# Edits to a minibinder for an FkbM methyltransferase domain protein

The target is Methyltransferase FkbM domain-containing protein, from the Patescibacteria group.

Target sequence: MNIIQFFHQSFYSFYIKLWAERFFKIKEGQIVIDAGAYLGGFTLYSAKKVGKTGIVIAFEPDPKNLKILKTIIKKSGLKNIILIKKALGNAVKKVKLESADNYSKIVIKTFKNPTVKVKQTTLDKELKKFGIKKVDFIKMNIEGAETNAIKGASLILKNTQHVAISCHSVNGKNTEIEVNSLLKKYGFKTKVLKRKILITDPGHIDVYGVRNKDQTGPDRPAQQNNGKL

Starting binder sequence: MTSDDILLAGMAEYVRRVEAGETVDAPRRYYADMIEKVKKAASEGDALMQDFLEFMQDGMRDALKEDDLSPEDRALLRSFF

Co-folded model of the target and the binder:
């Protein structure tokens, strides 16, 4: 293991934790979706936080990322992670994924980097397979597929408490406008926030959704009863 | 300097050093200095630095299980505890 890569991945993973949990802290017993698990930093963090009585369902389609992610999950010894090796979208089909060292995205037009064929699914279909009817938290960072993924989650999003969605520019338009509109349609109160300057994603826009405002930040007063499975 | 500024400065400096082609020794010295700043801020009650230190320690416990760490890298990771 390279120490420089360790610190780089650790800074990046800690930043992902900070933006994902900006308005909602993951708690024991919860059901968490990690859409775009990448190298597994947030997957492992959230799996440790939800504990043995909770579960994390992670989506990662890119074979390069999956090789690392599977190894990290195996070495962790955590048994509360379901890994789904599929892209999220609005339909079940095969898609081409642009695969680069530092990102993965679904390719709709002319190929510029190596591509790989991957299976696409919907969040509603996959959660139905596991009998999951309620979700506490969805973190989503899927490189421009978020609008279609939300359309494929129309059932589960009505029973989802919190979402944190990283939005991207697609064909010169940021997905935050449609993501925000869809989340409001599904009953979320939303906040649209621009990230502070980051080395990797300066000016990135995140859309947060909450059905009930949960003040679980550093100044949280008394312990609350949480939803149960 | 805020806790966000420490994290942003650490990431910016890491990227700058890697892009400049610096050897592993120079980045090690930088991270050793940053570790001391993080530990000091956490000990003084900075909640973000306490959260960062705990997060890093958890990842370091897993990393320390690897047999391929140099003695210098192993010592650096252990210094966070």
């Amino acid at each position: 293991m390279n120490i420089i890569q360790f610190f780089h991945q650790s800074f990046y993973s800690f930043y992902i934790k900070l933006w994902a949990e900006r308005f909602f802290k993951i708690k024991e017993g919860q059901i968490v979706i990690d859409a775009g698990a990448y190298l597994g930093g947030f997957t492992l963090y959230s799996a440790k936080k939800v504990g043995k009585t909770g579960i994390v369902i992670a989506f990662e389609p890119d074979p390069k990322n999956l090789k690392i992610l599977k190894t990290i999950i195996k070495k962790s010894g955590l048994k509360n992670i379901i890994l789904i090796k599929k892209a999220l979208g609005n339909a079940v089909k095969k898609v081409k994924l642009e695969s680069a060292d530092n990102y993965s995205k679904i390719v709709i037009k002319t190929f510029k980097n190596p591509t790989v064929k991957v299976k696409q699914t919907t969040l509603d279909k996959e959660l139905k397979k596991f009998g999951i009817k309620k979700v506490d938290f969805i973190k989503m960072n899927i490189e421009g597929a978020e609008t279609n993924a939300i359309k494929g989650a129309s059932l589960i999003l009505k029973n989802t408490q919190h979402v944190a969605i990283s939005c991207h520019s697609v064909n010169g338009k940021n997905t935050e406008i449609e993501v925000n509109s869809l989340l409001k349609k599904y009953g979320f109160k939303t906040k649209v926030l621009k990230r502070k300057i980051l080395i990797t994603d300066p000016g990135h826009i995140d859309v947060y959704g909450v059905r009930n405002k949960d003040q679980t930040g550093p100044d949280r007063p008394a312990q609350q009863n949480n939803g149960k499975l | 300097m805020t806790s966000d500024d420490i994290l942003l400065a650490g990431m910016a400096e890491y990227v700058r050093r890697v892009e400049a082609g610096e050897t592993v020794d120079a980045p090690r010295r930088y991270y050793a200095d940053m570790i001391e700043k993080v530990k000091k801020a956490a000990s003084e009650g900075d909640a973000l630095m306490q959260d960062f230190l705990e997060f890093m320690q958890d990842g370091m416990r897993d990393a320390l299980k690897e047999d391929d760490l140099s003695p210098e890298d192993r010592a650096l990771l252990r210094s966070f505890f």

All structures here are models, and every effect on binding is a computed estimate that no experiment has tested.

## L76I

Leu76, in binder helix 4, rests against target Phe7. What does its isomer isoleucine do there?

The edit is predicted to be harmless. Ile76 meets target Ile3 instead, plausibly an even trade of hydrophobic partners. Only improvements are carried forward, so the starting design remains the parent sequence.

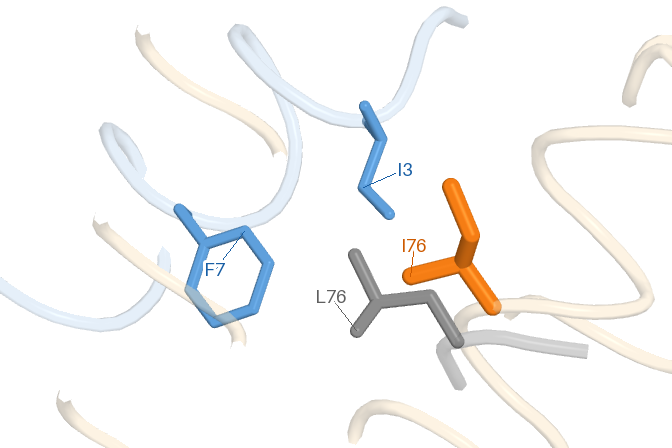
L76I beside target Ile3 and Phe7, with the old side chain gray, the new one orange and target residues blue. Each close-up shows one of several predicted models, with close polar atoms joined by dashes; the discussion ignores those that don't recur across predictions.

## V15H/F52W

Binder Val15 (helix 1) touches target Ile199, and binder Phe52 (helix 3) lies against target Phe11 and Phe14. How do two larger side chains fare?

The modelled interface deteriorates. His15 hydrogen-bonds to the backbone of target Val107 and Trp52 keeps both aromatic partners, but binder positions 12 and 15 lose target Ile199. That loss may matter, although the two edits cannot be separated.

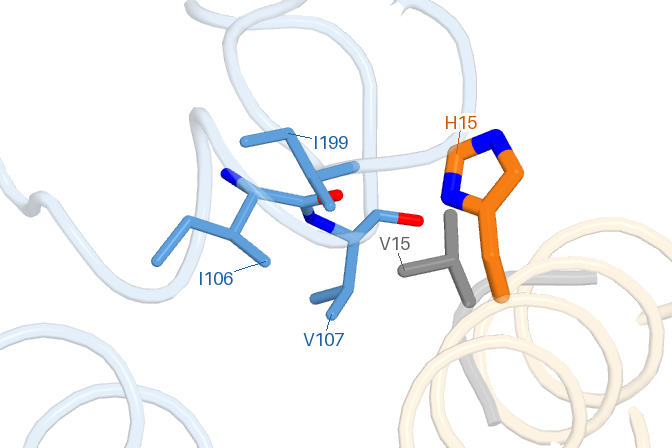
V15H with target Ile106, Val107 and Ile199.

## D73W

Asp73, in binder helix 4, sits against target Ile3. What follows when tryptophan faces this hydrophobic neighbour?

This mutant is a poorer predicted binder. Trp73 cannot be placed reliably, so its contacts offer no explanation; the ring may simply be too bulky for the site.

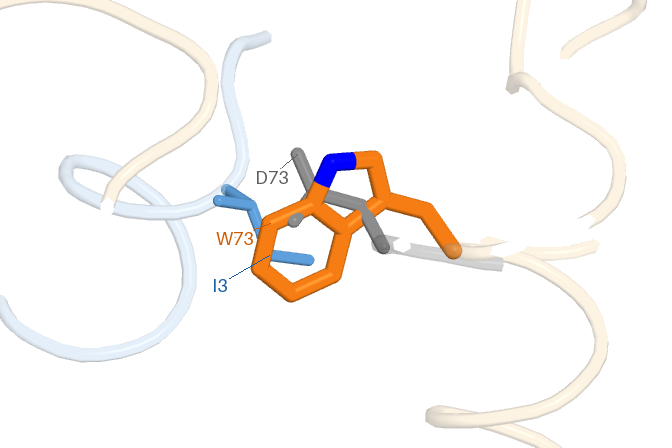
D73W with target Ile3.

## L69K/L76F

Leu69, in a binder loop, touches target Met1, while binder Leu76 touches target Phe7. What comes of a charge at one and a ring at the other?

Predicted binding is about unchanged, and neither edit is kept. Lys69 hydrogen-bonds to the backbone of target Met1, and Phe76 reaches target Ile3 as well as Phe7. Position 76 seems to accept several hydrophobic shapes.

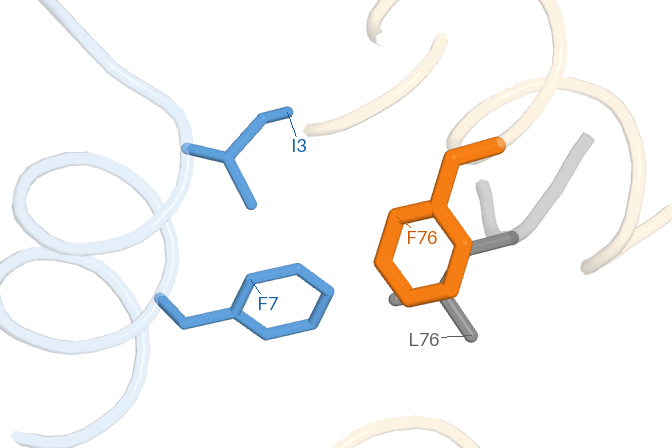
L76F with target Ile3 and Phe7.

## F55Q

Phe55, in binder helix 3, nestles among target Ser13, Phe14, Lys17 and Tyr45. How does glutamine do in this partly polar setting?

The modelled interface deteriorates sharply, and the placement of Gln55 is uncertain. A flexible amide probably cannot replace a broad ring against two aromatics and the hydrocarbon stem of a lysine.

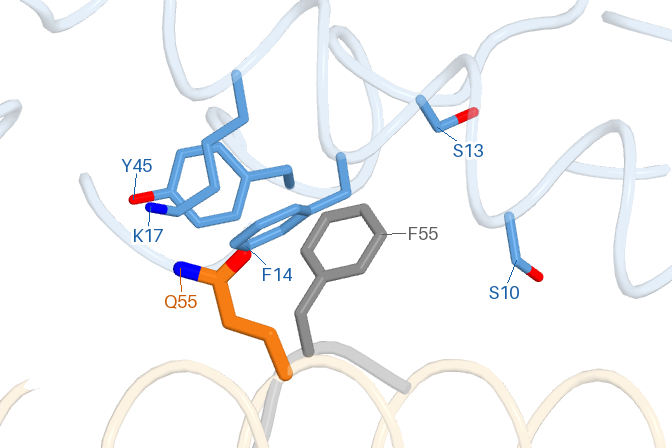
F55Q laid onto the earlier design's pose, with target Ser10, Ser13, Phe14, Lys17 and Tyr45.

## D4E

Asp4, in binder helix 1, forms a salt bridge with target Lys196. What is the effect of lengthening it by one methylene?

The edit is predicted to be helpful and joins the parent sequence. Glu4 keeps the bridge, and binder Glu66 gains contact with target Met1. The extra reach may let the charges pair more comfortably, though the contacts alone do not establish this.

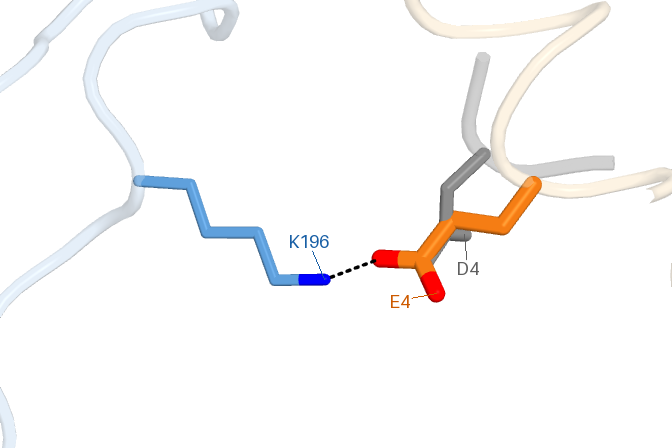
D4E with target Lys196.

## M56R/E66Q

Binder Met56 (helix 3) touches target Phe7 and Ser10. Glu66, in a binder loop, touches target Met1 and pairs with target Lys75. What if the first gains a charge and the second loses one?

The result is a poorer predicted binder. Arg56 finds no lasting partner, and Gln66 touches Lys75 without a salt bridge. Lost hydrophobic packing, lost charge pairing or both could be responsible.

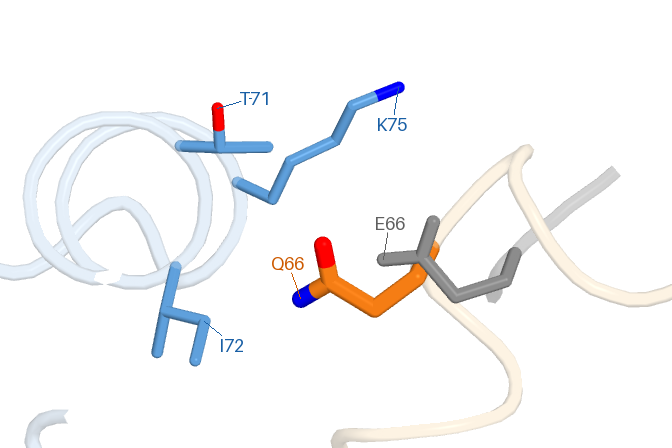
E66Q, with the old binder laid onto the new pose, near target Thr71, Ile72 and Lys75.

## F55N

Binder Phe55 still contacts target Ser13, Phe14, Lys17 and Tyr45. How does asparagine, the shorter amide, perform in its place?

It is predicted to be very harmful. The model gives no trustworthy position for Asn55, but a small polar group would presumably leave much of the ring's footprint uncovered.

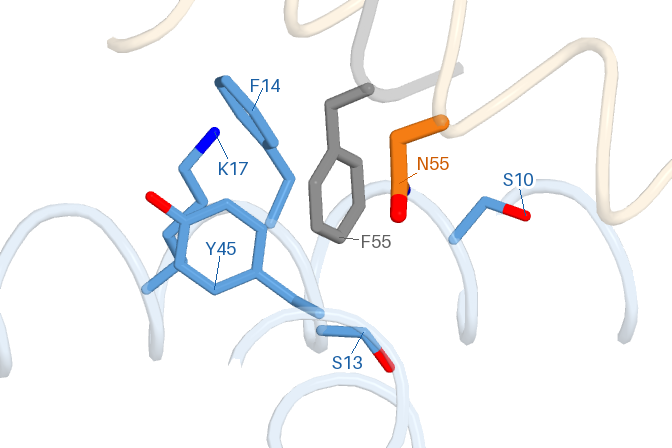
F55N with target Ser10, Ser13, Phe14, Lys17 and Tyr45.

## M56Y/A63F

In binder helix 3, Met56 meets target Phe7 and Ser10, and Ala63 meets target Met1 and Phe6. What do aromatic rings do at both positions?

Together they are predicted to be harmful. Both retain their partners and Phe63 adds target Ile3, but binder Met60 loses target Phe7 and binder Glu66 loses target Met1. Bulk from either ring may displace its neighbours.

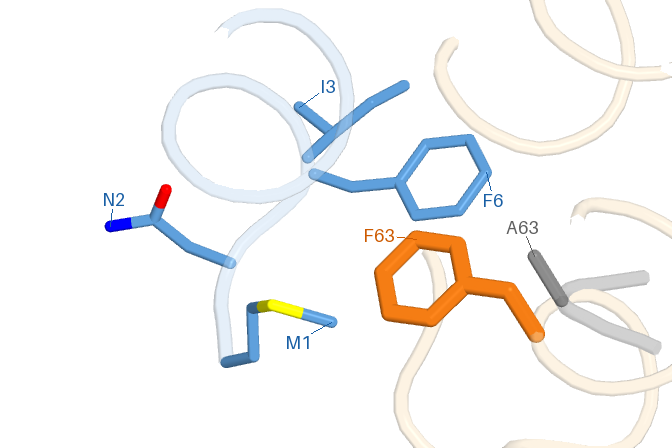
A63F with target Met1, Asn2, Ile3 and Phe6.

## F52I

Binder Phe52 spans target Phe11 and Phe14. What happens with isoleucine, also hydrophobic but smaller and branched?

The modelled interface deteriorates. Ile52 reaches only Phe14, and despite some gains elsewhere, binder Tyr14 loses its hydrogen bond to the backbone of target Ile4. Spanning both target phenylalanines appears to take a large ring.

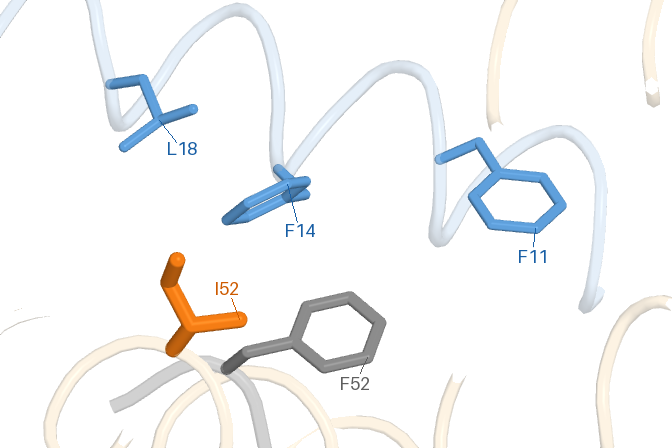
F52I with target Phe11, Phe14 and Leu18.

## D73A

Binder Asp73 adjoins target Ile3. What does trimming it to alanine do?

Removing the carboxylate is predicted to be harmless, and the parent sequence stands. Ala73 still touches Ile3. Taken with D73W, this suggests that modest size matters more here than charge.

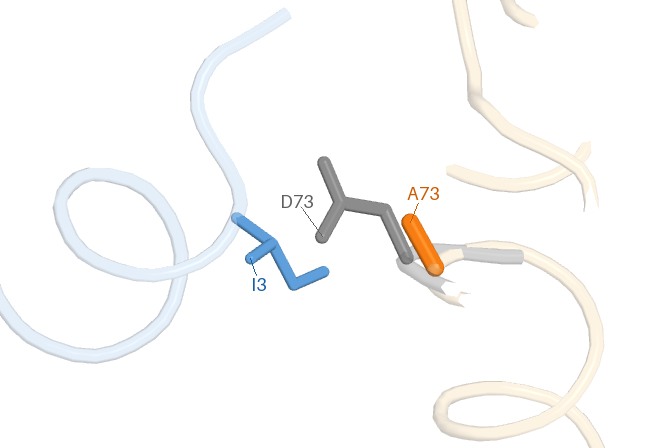
D73A with target Ile3.

## F55Q on the D4E background

With Glu4 in the binder, what happens when glutamine replaces Phe55 against target Ser13, Phe14, Lys17 and Tyr45?

The mutant is again a poorer predicted binder, though by a smaller margin. Gln55 touches target Phe14 and Tyr45 but misses Ser13 and Lys17, supporting the idea that an amide covers too little of this site.

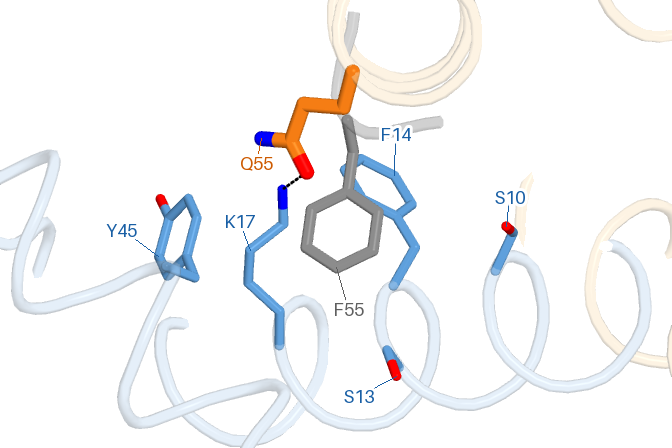
F55Q amid target Ser10, Ser13, Phe14, Lys17 and Tyr45.

## L69Y

In the current parent sequence, loop residue Leu69 has no consistent target partner. What does tyrosine change?

The modelled interface holds about level, so the edit is not kept. Tyr69 reaches target Asn2 and Ile3, while binder Ala63 and Glu66 lose target Met1. The gains and losses may cancel.

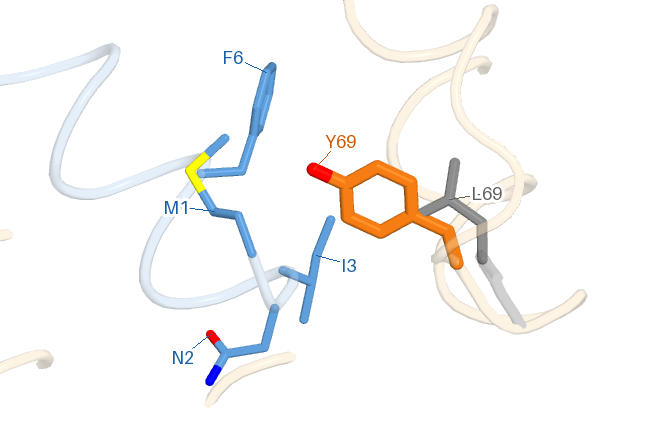
L69Y with target Met1, Asn2, Ile3 and Phe6.

## M11F/F55N

Binder Met11 (helix 1) lies against target Phe11 and Tyr15, and binder Phe55 against target Ser13, Phe14, Lys17 and Tyr45. What results from adding a ring at one site and removing it at the other?

This is a far poorer predicted binder, with neither new side chain reliably located. F55N alone was also very damaging, so the effect of M11F remains unknown.

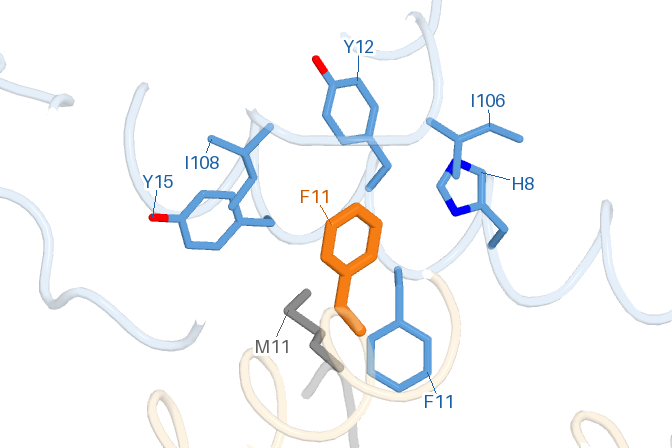
M11F with target His8, Phe11, Tyr12, Tyr15, Ile106 and Ile108.

## P27L/M60A

Binder Pro27 (helix 2) touches target Ile4, and binder Met60 (helix 3) touches target Phe6 and Phe7. What if the first grows and the second shrinks?

The modelled interface improves greatly, and both edits enter the parent sequence. Leu27 keeps target Ile4, while Ala60 only grazes target Phe6. Other contacts rearrange: binder Tyr31 trades target Phe11 for Ile3, binder Met34 gains target Phe7, and binder Tyr14 gains target Phe11. Replacing proline may steady helix 2, and the small alanine may let the target settle differently, but no mutant tests either edit alone.

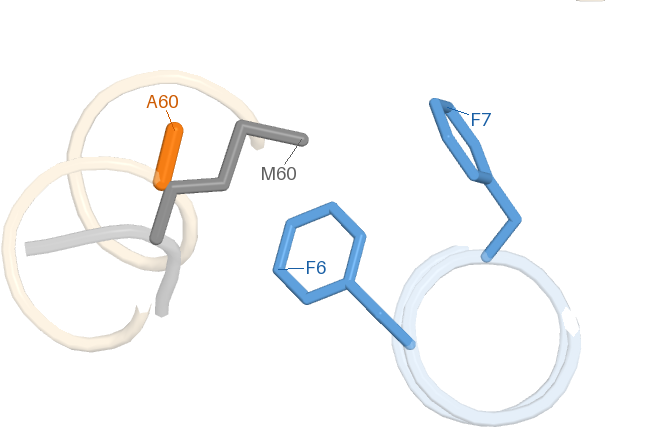
M60A with target Phe6 and Phe7.

## E36R

Glu36, in binder helix 2, makes no regular contact with the target. What does reversing its charge do?

The reversal is predicted to be harmless but is not retained. Arg36 also lacks a target partner, which probably explains the indifference.

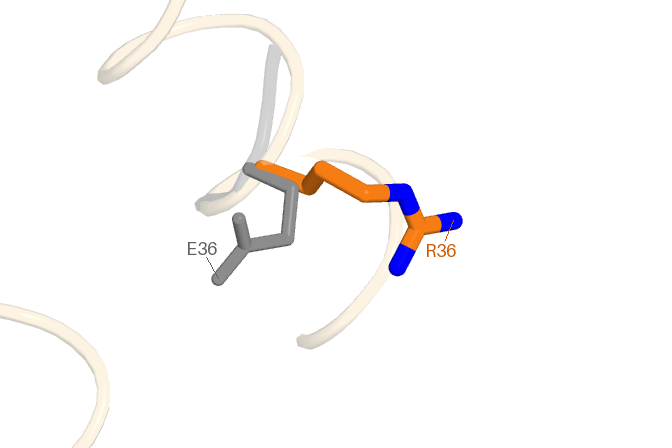
E36R, with no target residue near enough to draw.

## L27I

Binder Leu27 leans on target Ile4. How does isoleucine compare?

Predicted binding stays about the same, and leucine remains. Ile27 preserves the Ile4 contact, which may suffice, even though binder Tyr31 loses target Ile3 and binder Met34 loses target Phe7.

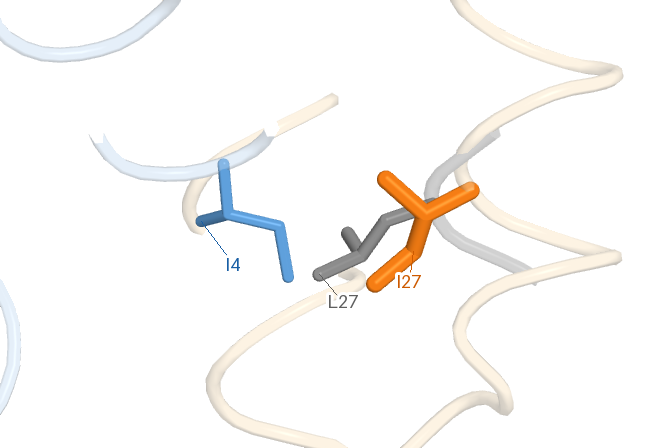
L27I with target Ile4.

## L48R

Leu48, in binder helix 3, rests on target Phe14. What does a long, positively charged side chain do here?

The edit is predicted to be harmful. Arg48 touches target Leu18 instead, and binder Glu4 loses its salt bridge, which in this parent sequence is with target Arg22. The new charge may disturb that pair while leaving Phe14 less covered.

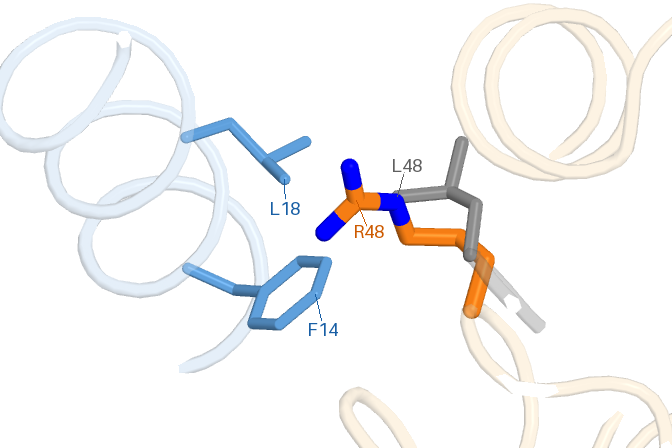
L48R with target Phe14 and Leu18.

## What this target wants from a binder

The best design carries D4E/P27L/M60A. It is a far better predicted binder than the start, and its interface is modelled with confidence.

Final sequence: MTSEDILLAGMAEYVRRVEAGETVDALRRYYADMIEKVKKAASEGDALMQDFLEFMQDGARDALKEDDLSPEDRALLRSFF

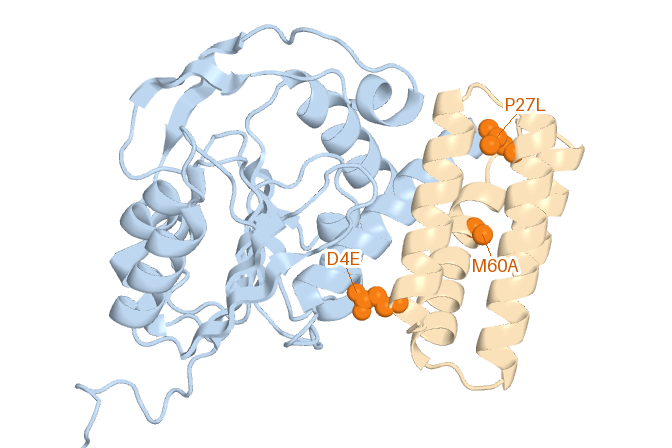
The final complex, with the target pale blue, the binder pale orange and side chains that differ from the start as orange spheres.

The predictions favor hydrophobic cover along the target's N-terminal helical stretch: Ile3, Ile4, Phe6, Phe7, Phe11 and Phe14. The clearest preferences are for phenylalanine at binder positions 52 and 55 and leucine at 48. Binder Tyr14, Tyr31, Met34, Met56, Leu77 and Phe80 extend that surface in the model, though none was edited alone.

They also favor leucine or isoleucine at binder position 27 together with alanine at 60, and glutamate at 4 within reach of a basic target residue. Binder positions 36, 69 and 76 tolerate the replacements tried, and 73 accepts alanine.

The binder edits predicted to be worth avoiding are amides at 55, isoleucine at 52, arginine at 48 and tryptophan at 73, along with the pairs V15H/F52W, M56R/E66Q and M56Y/A63F. Although this target surface is rich in aromatics, no mutant that adds a ring improves the modelled interface, so the predictions favor keeping the existing rings and fitting aliphatic side chains around them.